# Designing a minibinder for a DUF190 protein

The target is a DUF190 domain-containing protein from Massilia.

Target sequence: MAIDLFCYSSNSKEELGLVIKGLSAQVEEFYSNKFIVSLAREASQIHHEIAMEHGLNARSLFLIRVNEKNAVEELPELVSMVKNIVGGNKVIVLLENEKLL

Starting binder: QEEEEEDEEKKRFRRKLFYAFALDPLNDLEFYAQQNGADEEMMEELERLFKEFEDFIMKVLENV

Modelled complex:
Amino acid sequence: MAIDLFCYSSNSKEELGLVIKGLSAQVEEFYSNKFIVSLAREASQIHHEIAMEHGLNARSLFLIRVNEKNAVEELPELVSMVKNIVGGNKVIVLLENEKLL
Amino acid sequence: QEEEEEDEEKKRFRRKLFYAFALDPLNDLEFYAQQNGADEEMMEELERLFKEFEDFIMKVLENV
């Protein structure tokens, strides 16, 4: 069973898509294939509701899949990278769509 | 007031059930399609499928 980070964003799908290209390059550079970054997706109603429980008006989201067991210890650094690149007040990261990181 | 609190608990349960049974396999499909070279048109089709399926599941959950 894969471990997924749900990264909800107040950016539009299009804006997030541009940001994700830069994020994906950085993730590959620093972590190789330990994490897989998905493409941007528009937030559906259920996604919007989940993000709003954590105080974010989500317009878009993307996922990061944890591809290696030992990568879990690097999650705090990865989450900091996501927040720095996307914008700390424009993104929230949920572990398995439940735990705010 | 009691009815409102019960509705909120049922809503939370339905969202978790929705993810446990419906969204996880679709997210797997999205990663699979992306990693196997799906173009933007195919990914847009998948997004439409996700929206249709989510709407269907939400209607089912409202009747439970």

All structures and effects on binding described here are computed predictions, not laboratory measurements.

## The binder's helices along target R41, I46 and L63

Trial 1. Binder Y19 hydrogen-bonds to target H47 and N97 and rests on I50, while binder F31 lies against target I36, S38, L63 and R65. What do Y19V and F31H do together?

Prediction: The calculation disfavors the pair, so the starting design remains the running best. The mutant cannot be placed reliably on the target. Valine lacks tyrosine's reach and hydroxyl, and histidine is more polar than phenylalanine, so either mutation could be responsible.

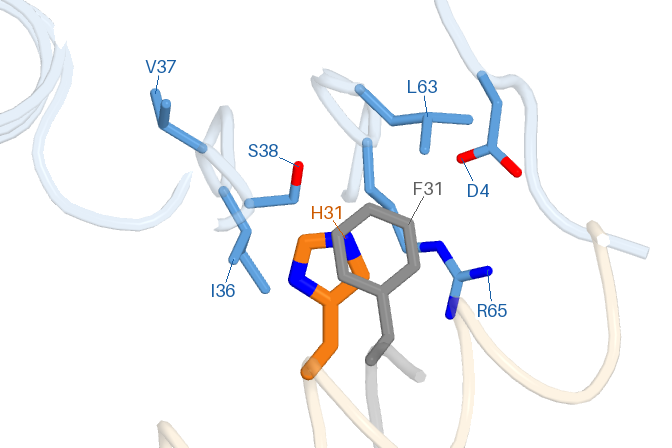
F31H near target I36, S38, L63 and R65, with the old side chain gray, the new one orange and target residues blue. Throughout, dashed lines are the polar contacts of just the one model drawn; the discussion ignores those that don't recur across predictions.

Trial 2. Binder K11 grazes target E49, and binder N27 hydrogen-bonds to target R41 and contacts L63. How do K11S and N27D fare?

Prediction: They are disfavored, and the binding mode is again uncertain. Both make the binder more negative near acidic target residues, E49 and D4 respectively, which may explain the loss.

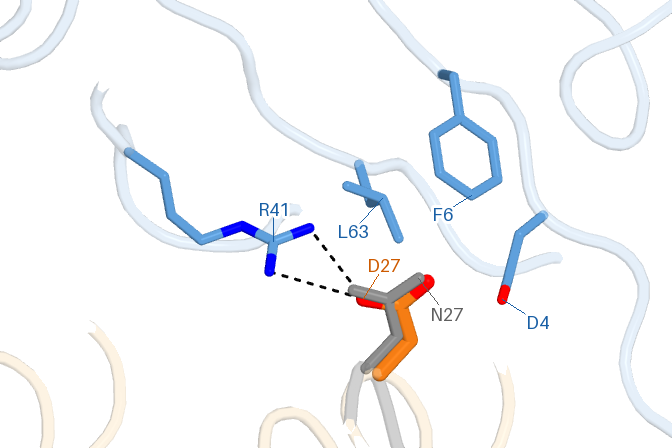
N27D beside target D4, F6, R41 and L63.

Trial 3. On the binder's second helix, E47 forms a salt bridge with target K13, and F50 leans on target R41. What follows from E47M and F50Y?

Prediction: The calculation is indifferent, and neither mutation is kept. Both new side chains contact target R41, with Y50 adding a hydrogen bond. Binder R15 and F18 lose touch with target I46, so gains and losses may cancel.

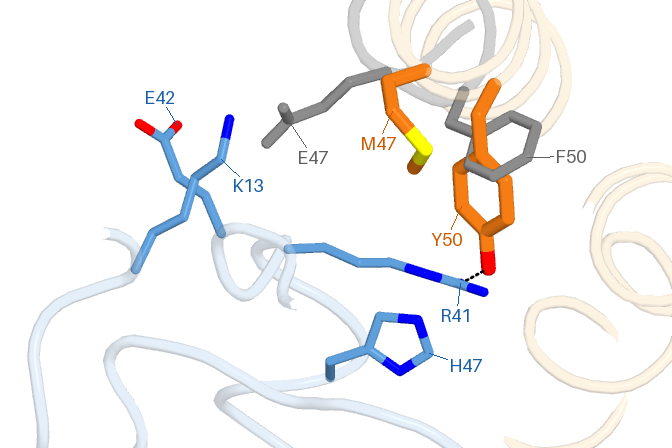
E47M and F50Y with target K13, R41, E42 and H47.

Trial 4. Binder N27, on the first helix, still meets target R41 and L63. What is the effect of N27A?

Prediction: It is strongly favored and becomes the running best. Alanine gives up the hydrogen bond and only brushes target D4, L63 and R65. Elsewhere, binder Y19 gains a hydrogen bond to target E96, and binder K11 a salt bridge to target E53. A small, helix-friendly residue probably seats this helix better than asparagine or aspartate does.

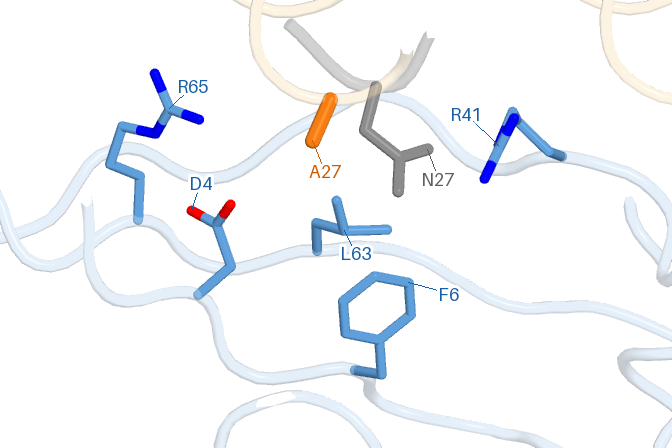
N27A among target D4, F6, R41, L63 and R65.

Trial 5. Binder K16 pairs with target E98, and binder M58 rests against I46 on a target helix. How do K16R and M58Y compare?

Prediction: The calculation favors them, and both carry forward. R16 has no lasting target contact, whereas Y58 spreads over target Q45, I46 and E49 and hydrogen-bonds to E49. The ring's broader coverage is a plausible cause, though neither mutation is tested alone.

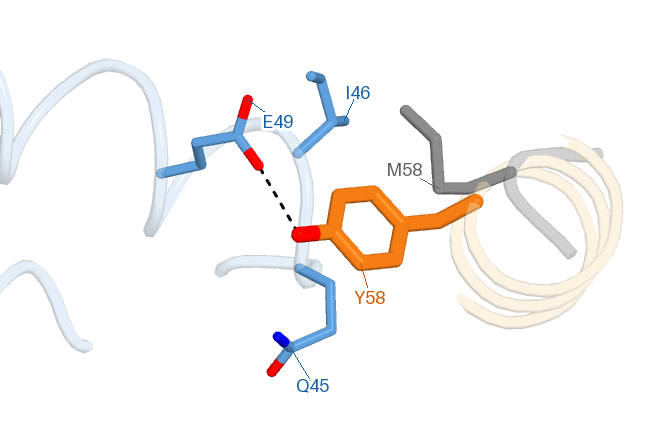
M58Y at target Q45, I46 and E49, with the old binder laid onto the new pose.

## The interface rim and the target loop around S44

Trial 6. Binder K59 makes no persistent contact with the target. Does the charge reversal K59E matter?

Prediction: It is neither favored nor disfavored, and the running best stays. Glutamate also finds no partner, which likely explains why charge matters little here.

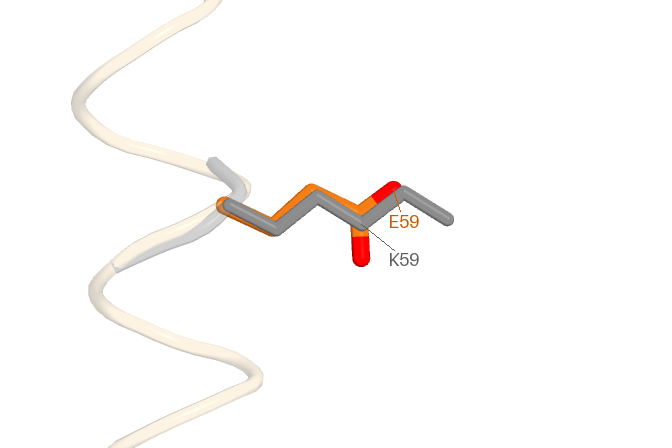
K59E, with no target residue close enough to draw.

Trial 7. Binder A20, on the first helix, has no steady partner on the target. What does A20N change?

Prediction: The calculation shows no real preference, so the mutation is set aside. Asparagine, like alanine, does not engage the target.

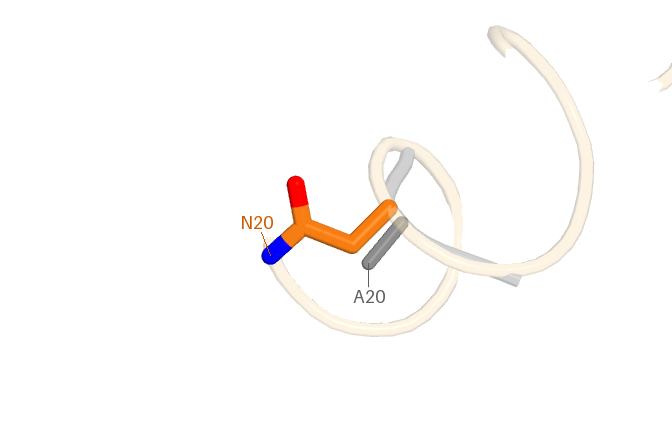
A20N, with no target residue within drawing range.

Trial 8. Binder K51 lies against target E42 and S44, while binder A20 remains unengaged. What happens when A20N is combined with K51G?

Prediction: This combination is favored and becomes the running best. N20 still has no partner, and G51 just skims target R41 and S44. Binder L23 gains contact with target F6 and N97. Since A20N alone is neutral, K51G probably drives the gain, perhaps by letting the binder settle differently against the loop.

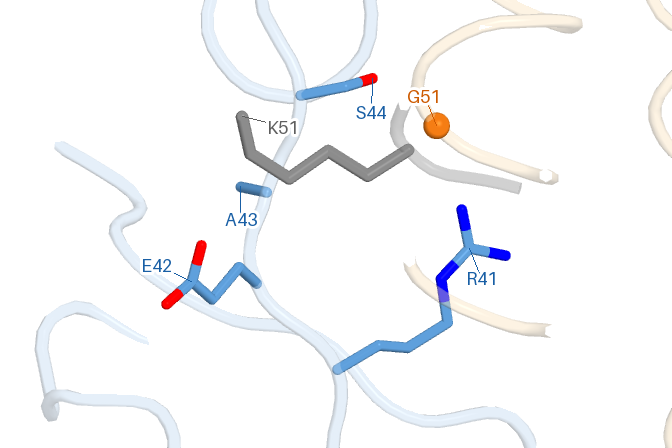
K51G alongside target R41, E42, A43 and S44.

Trial 9. Binder Y19 now nestles against target F6, E96 and N97, and binder G51 lightly meets target R41 and S44. What comes of Y19K with G51Y?

Prediction: The pair is disfavored and dropped. K19 forms a salt bridge with target E96, and Y51 covers target E42, A43 and S44. These contacts may not repay the loss of a ring at 19, or bulk at 51 may undo the previous gain.

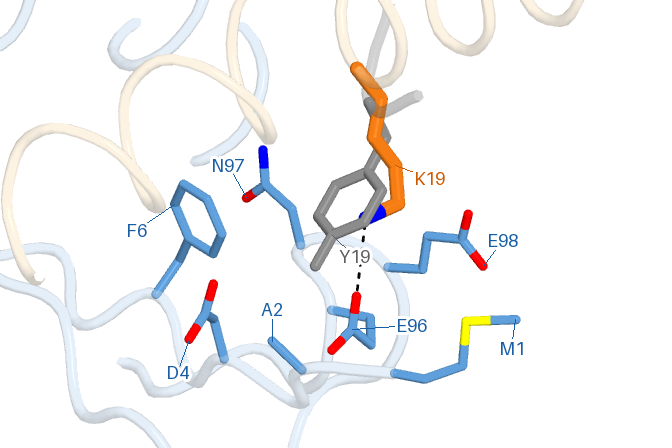
Y19K near target D4, F6, E96, N97 and E98.

## Around target V37, K13 and I46

Trial 10. Binder Q34 hydrogen-bonds to the backbone of target V37 and touches S38, while binder E47 now lies along target R41. How are Q34K and E47M received?

Prediction: The calculation disfavors them, leaving the running best in place. M47 keeps the R41 contact, but K34 hardly reaches target V37 and S38. Losing the amide's bond to the target strand is a likely cost, although Q34K is not tested alone.

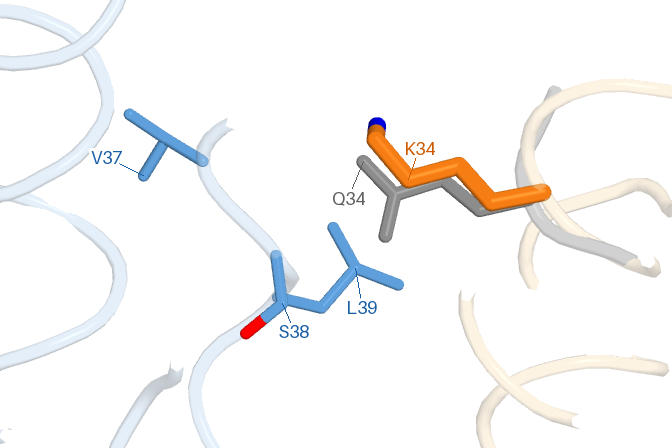
Q34K next to target V37, S38 and L39.

Trial 11. Binder E44, in the second helix, makes only glancing contact with target K13. What does E44P do?

Prediction: Proline is strongly disfavored and is not kept. It has no stable target contact, but so faint a loss hardly explains the result. More likely it distorts the helix, because proline cannot donate a backbone hydrogen bond.

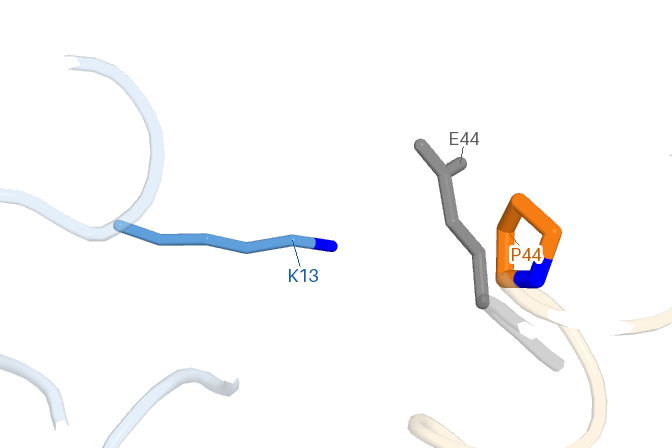
E44P and target K13.

Trial 12. Binder F18 sits against target I46, and binder E44 grazes target K13. What results from F18Q with E44N?

Prediction: The calculation disfavors this pair, and it is discarded. Q18 leaves target I46, while N44 stays at the fringe of target K13. Binder K11 and R15 lose their salt bridges to target E53, though binder R16 gains one. Removing a hydrophobic contact may shift the first helix.

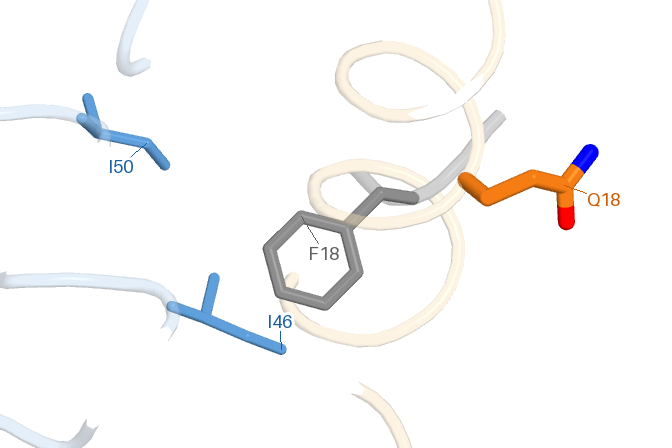
F18Q with target I46 and I50.

Trial 13. Binder E44 is still only just in reach of target K13. What does E44N do alone?

Prediction: The result is about even, so E44 stays. N44 hydrogen-bonds to target K13 without evident benefit. This tolerance points to F18Q as the liability in trial 12, and to proline itself in trial 11.

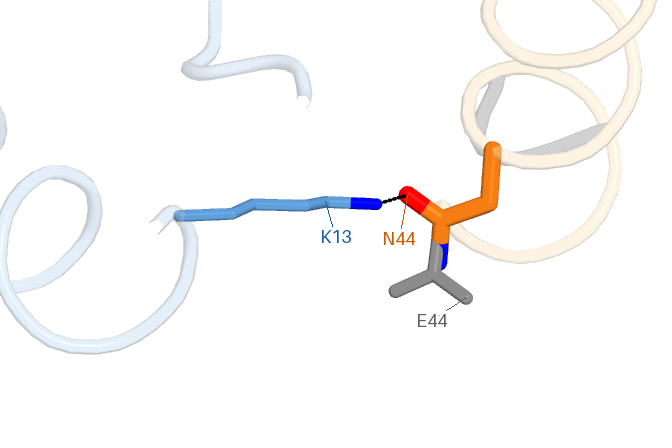
E44N beside target K13.

## The target helix at Q45 and strand at D4

Trial 14. Binder E30 skims target S38, L39, R41 and L63. Binder D55 hydrogen-bonds to target S44 and the backbone of Q45 and I46. How do E30I and D55N fare?

Prediction: They are strongly disfavored, and neither is kept. I30 leans on target R41, while N55 retains only the backbone bond to target Q45. Aspartate suits the exposed backbone NH groups at the start of a helix, so asparagine may cap the target helix less well. E30I could also contribute.

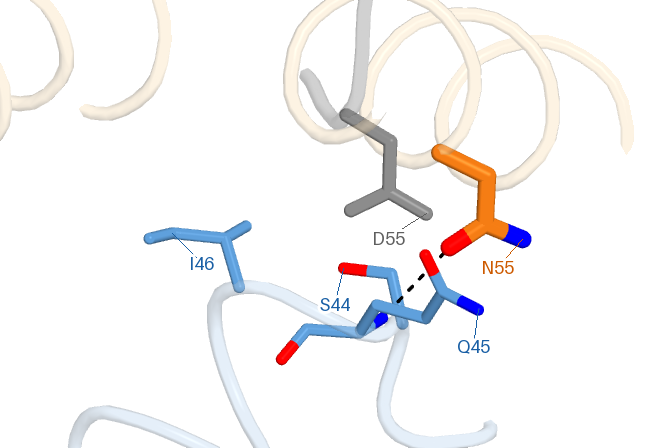
D55N at target S44, Q45 and I46.

Trial 15. Binder M43 contacts target L39, and binder Y58 rests on target I46. What is the effect of M43Q and Y58F?

Prediction: The calculation disfavors them by a wide margin, and the running best stands. Both new residues keep the same partners, so the contacts do not explain the drop. Greater polarity at 43 or the missing hydroxyl at 58 might matter.

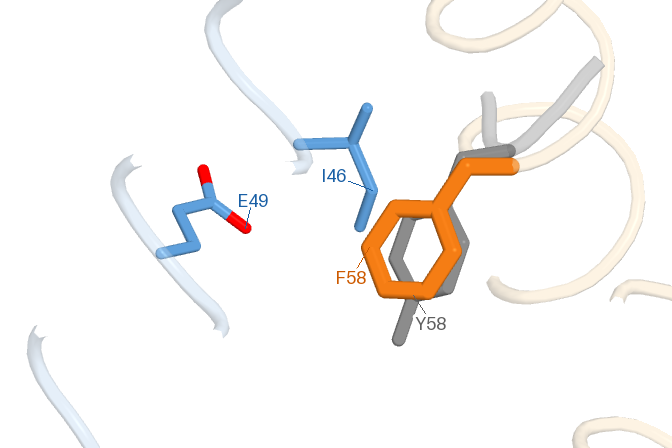
Y58F near target I46 and E49.

Trial 16. Binder D24 sits near target D4, which is also negative, and binder E47 lies along target R41. What follows from D24K and E47I?

Prediction: The pair is favored and joins the running best. K24 forms salt bridges with target D4 and E96, hydrogen-bonds to the backbone of A2 and touches M1, though it also nears positive R65. I47 rests against target L39 and R41. Turning repulsion into attraction plausibly helps, as may the added hydrophobic contact, but their shares cannot be separated.

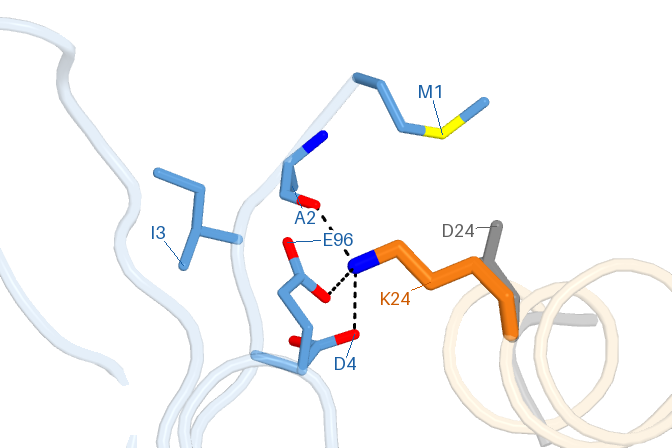
D24K among target M1, A2, I3, D4 and E96.

## The whole interface

The overall best design carries K16R, A20N, D24K, N27A, E47I, K51G and M58Y. The calculation strongly favors it over the start and models its interface with confidence.

Final binder: QEEEEEDEEKKRFRRRLFYNFALKPLADLEFYAQQNGADEEMMEELIRLFGEFEDFIYKVLENV

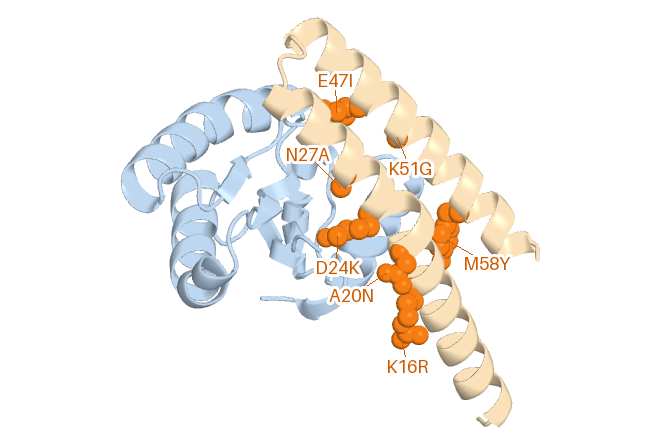
The final complex, with the target pale blue, the binder pale orange and side chains that differ from the start as orange spheres.

On the binder's first helix, the predictions favor aromatic residues: F18 against target I46, Y19 against target F6, E96 and N97, and F31 over target I36 and L63. They also favor a small residue at 27 and designs that keep Q34 bonded to the target backbone. Charges are best complementary, with binder K24 facing target D4 and E96, binder K11 and R15 facing target E53, and binder D28 and E30 facing target R65 and R41.

On the second helix, the favored design has hydrophobic I47 at target L39, glycine at 51, D55 capping the target helix and Y58 on target I46.

The predictions argue against proline at binder position 44 and glutamine at 18. With less certainty, because those mutations come in pairs, they also discourage aspartate at 27 and the replacements tried for binder Y19, E30, F31, Q34, M43, D55 and Y58.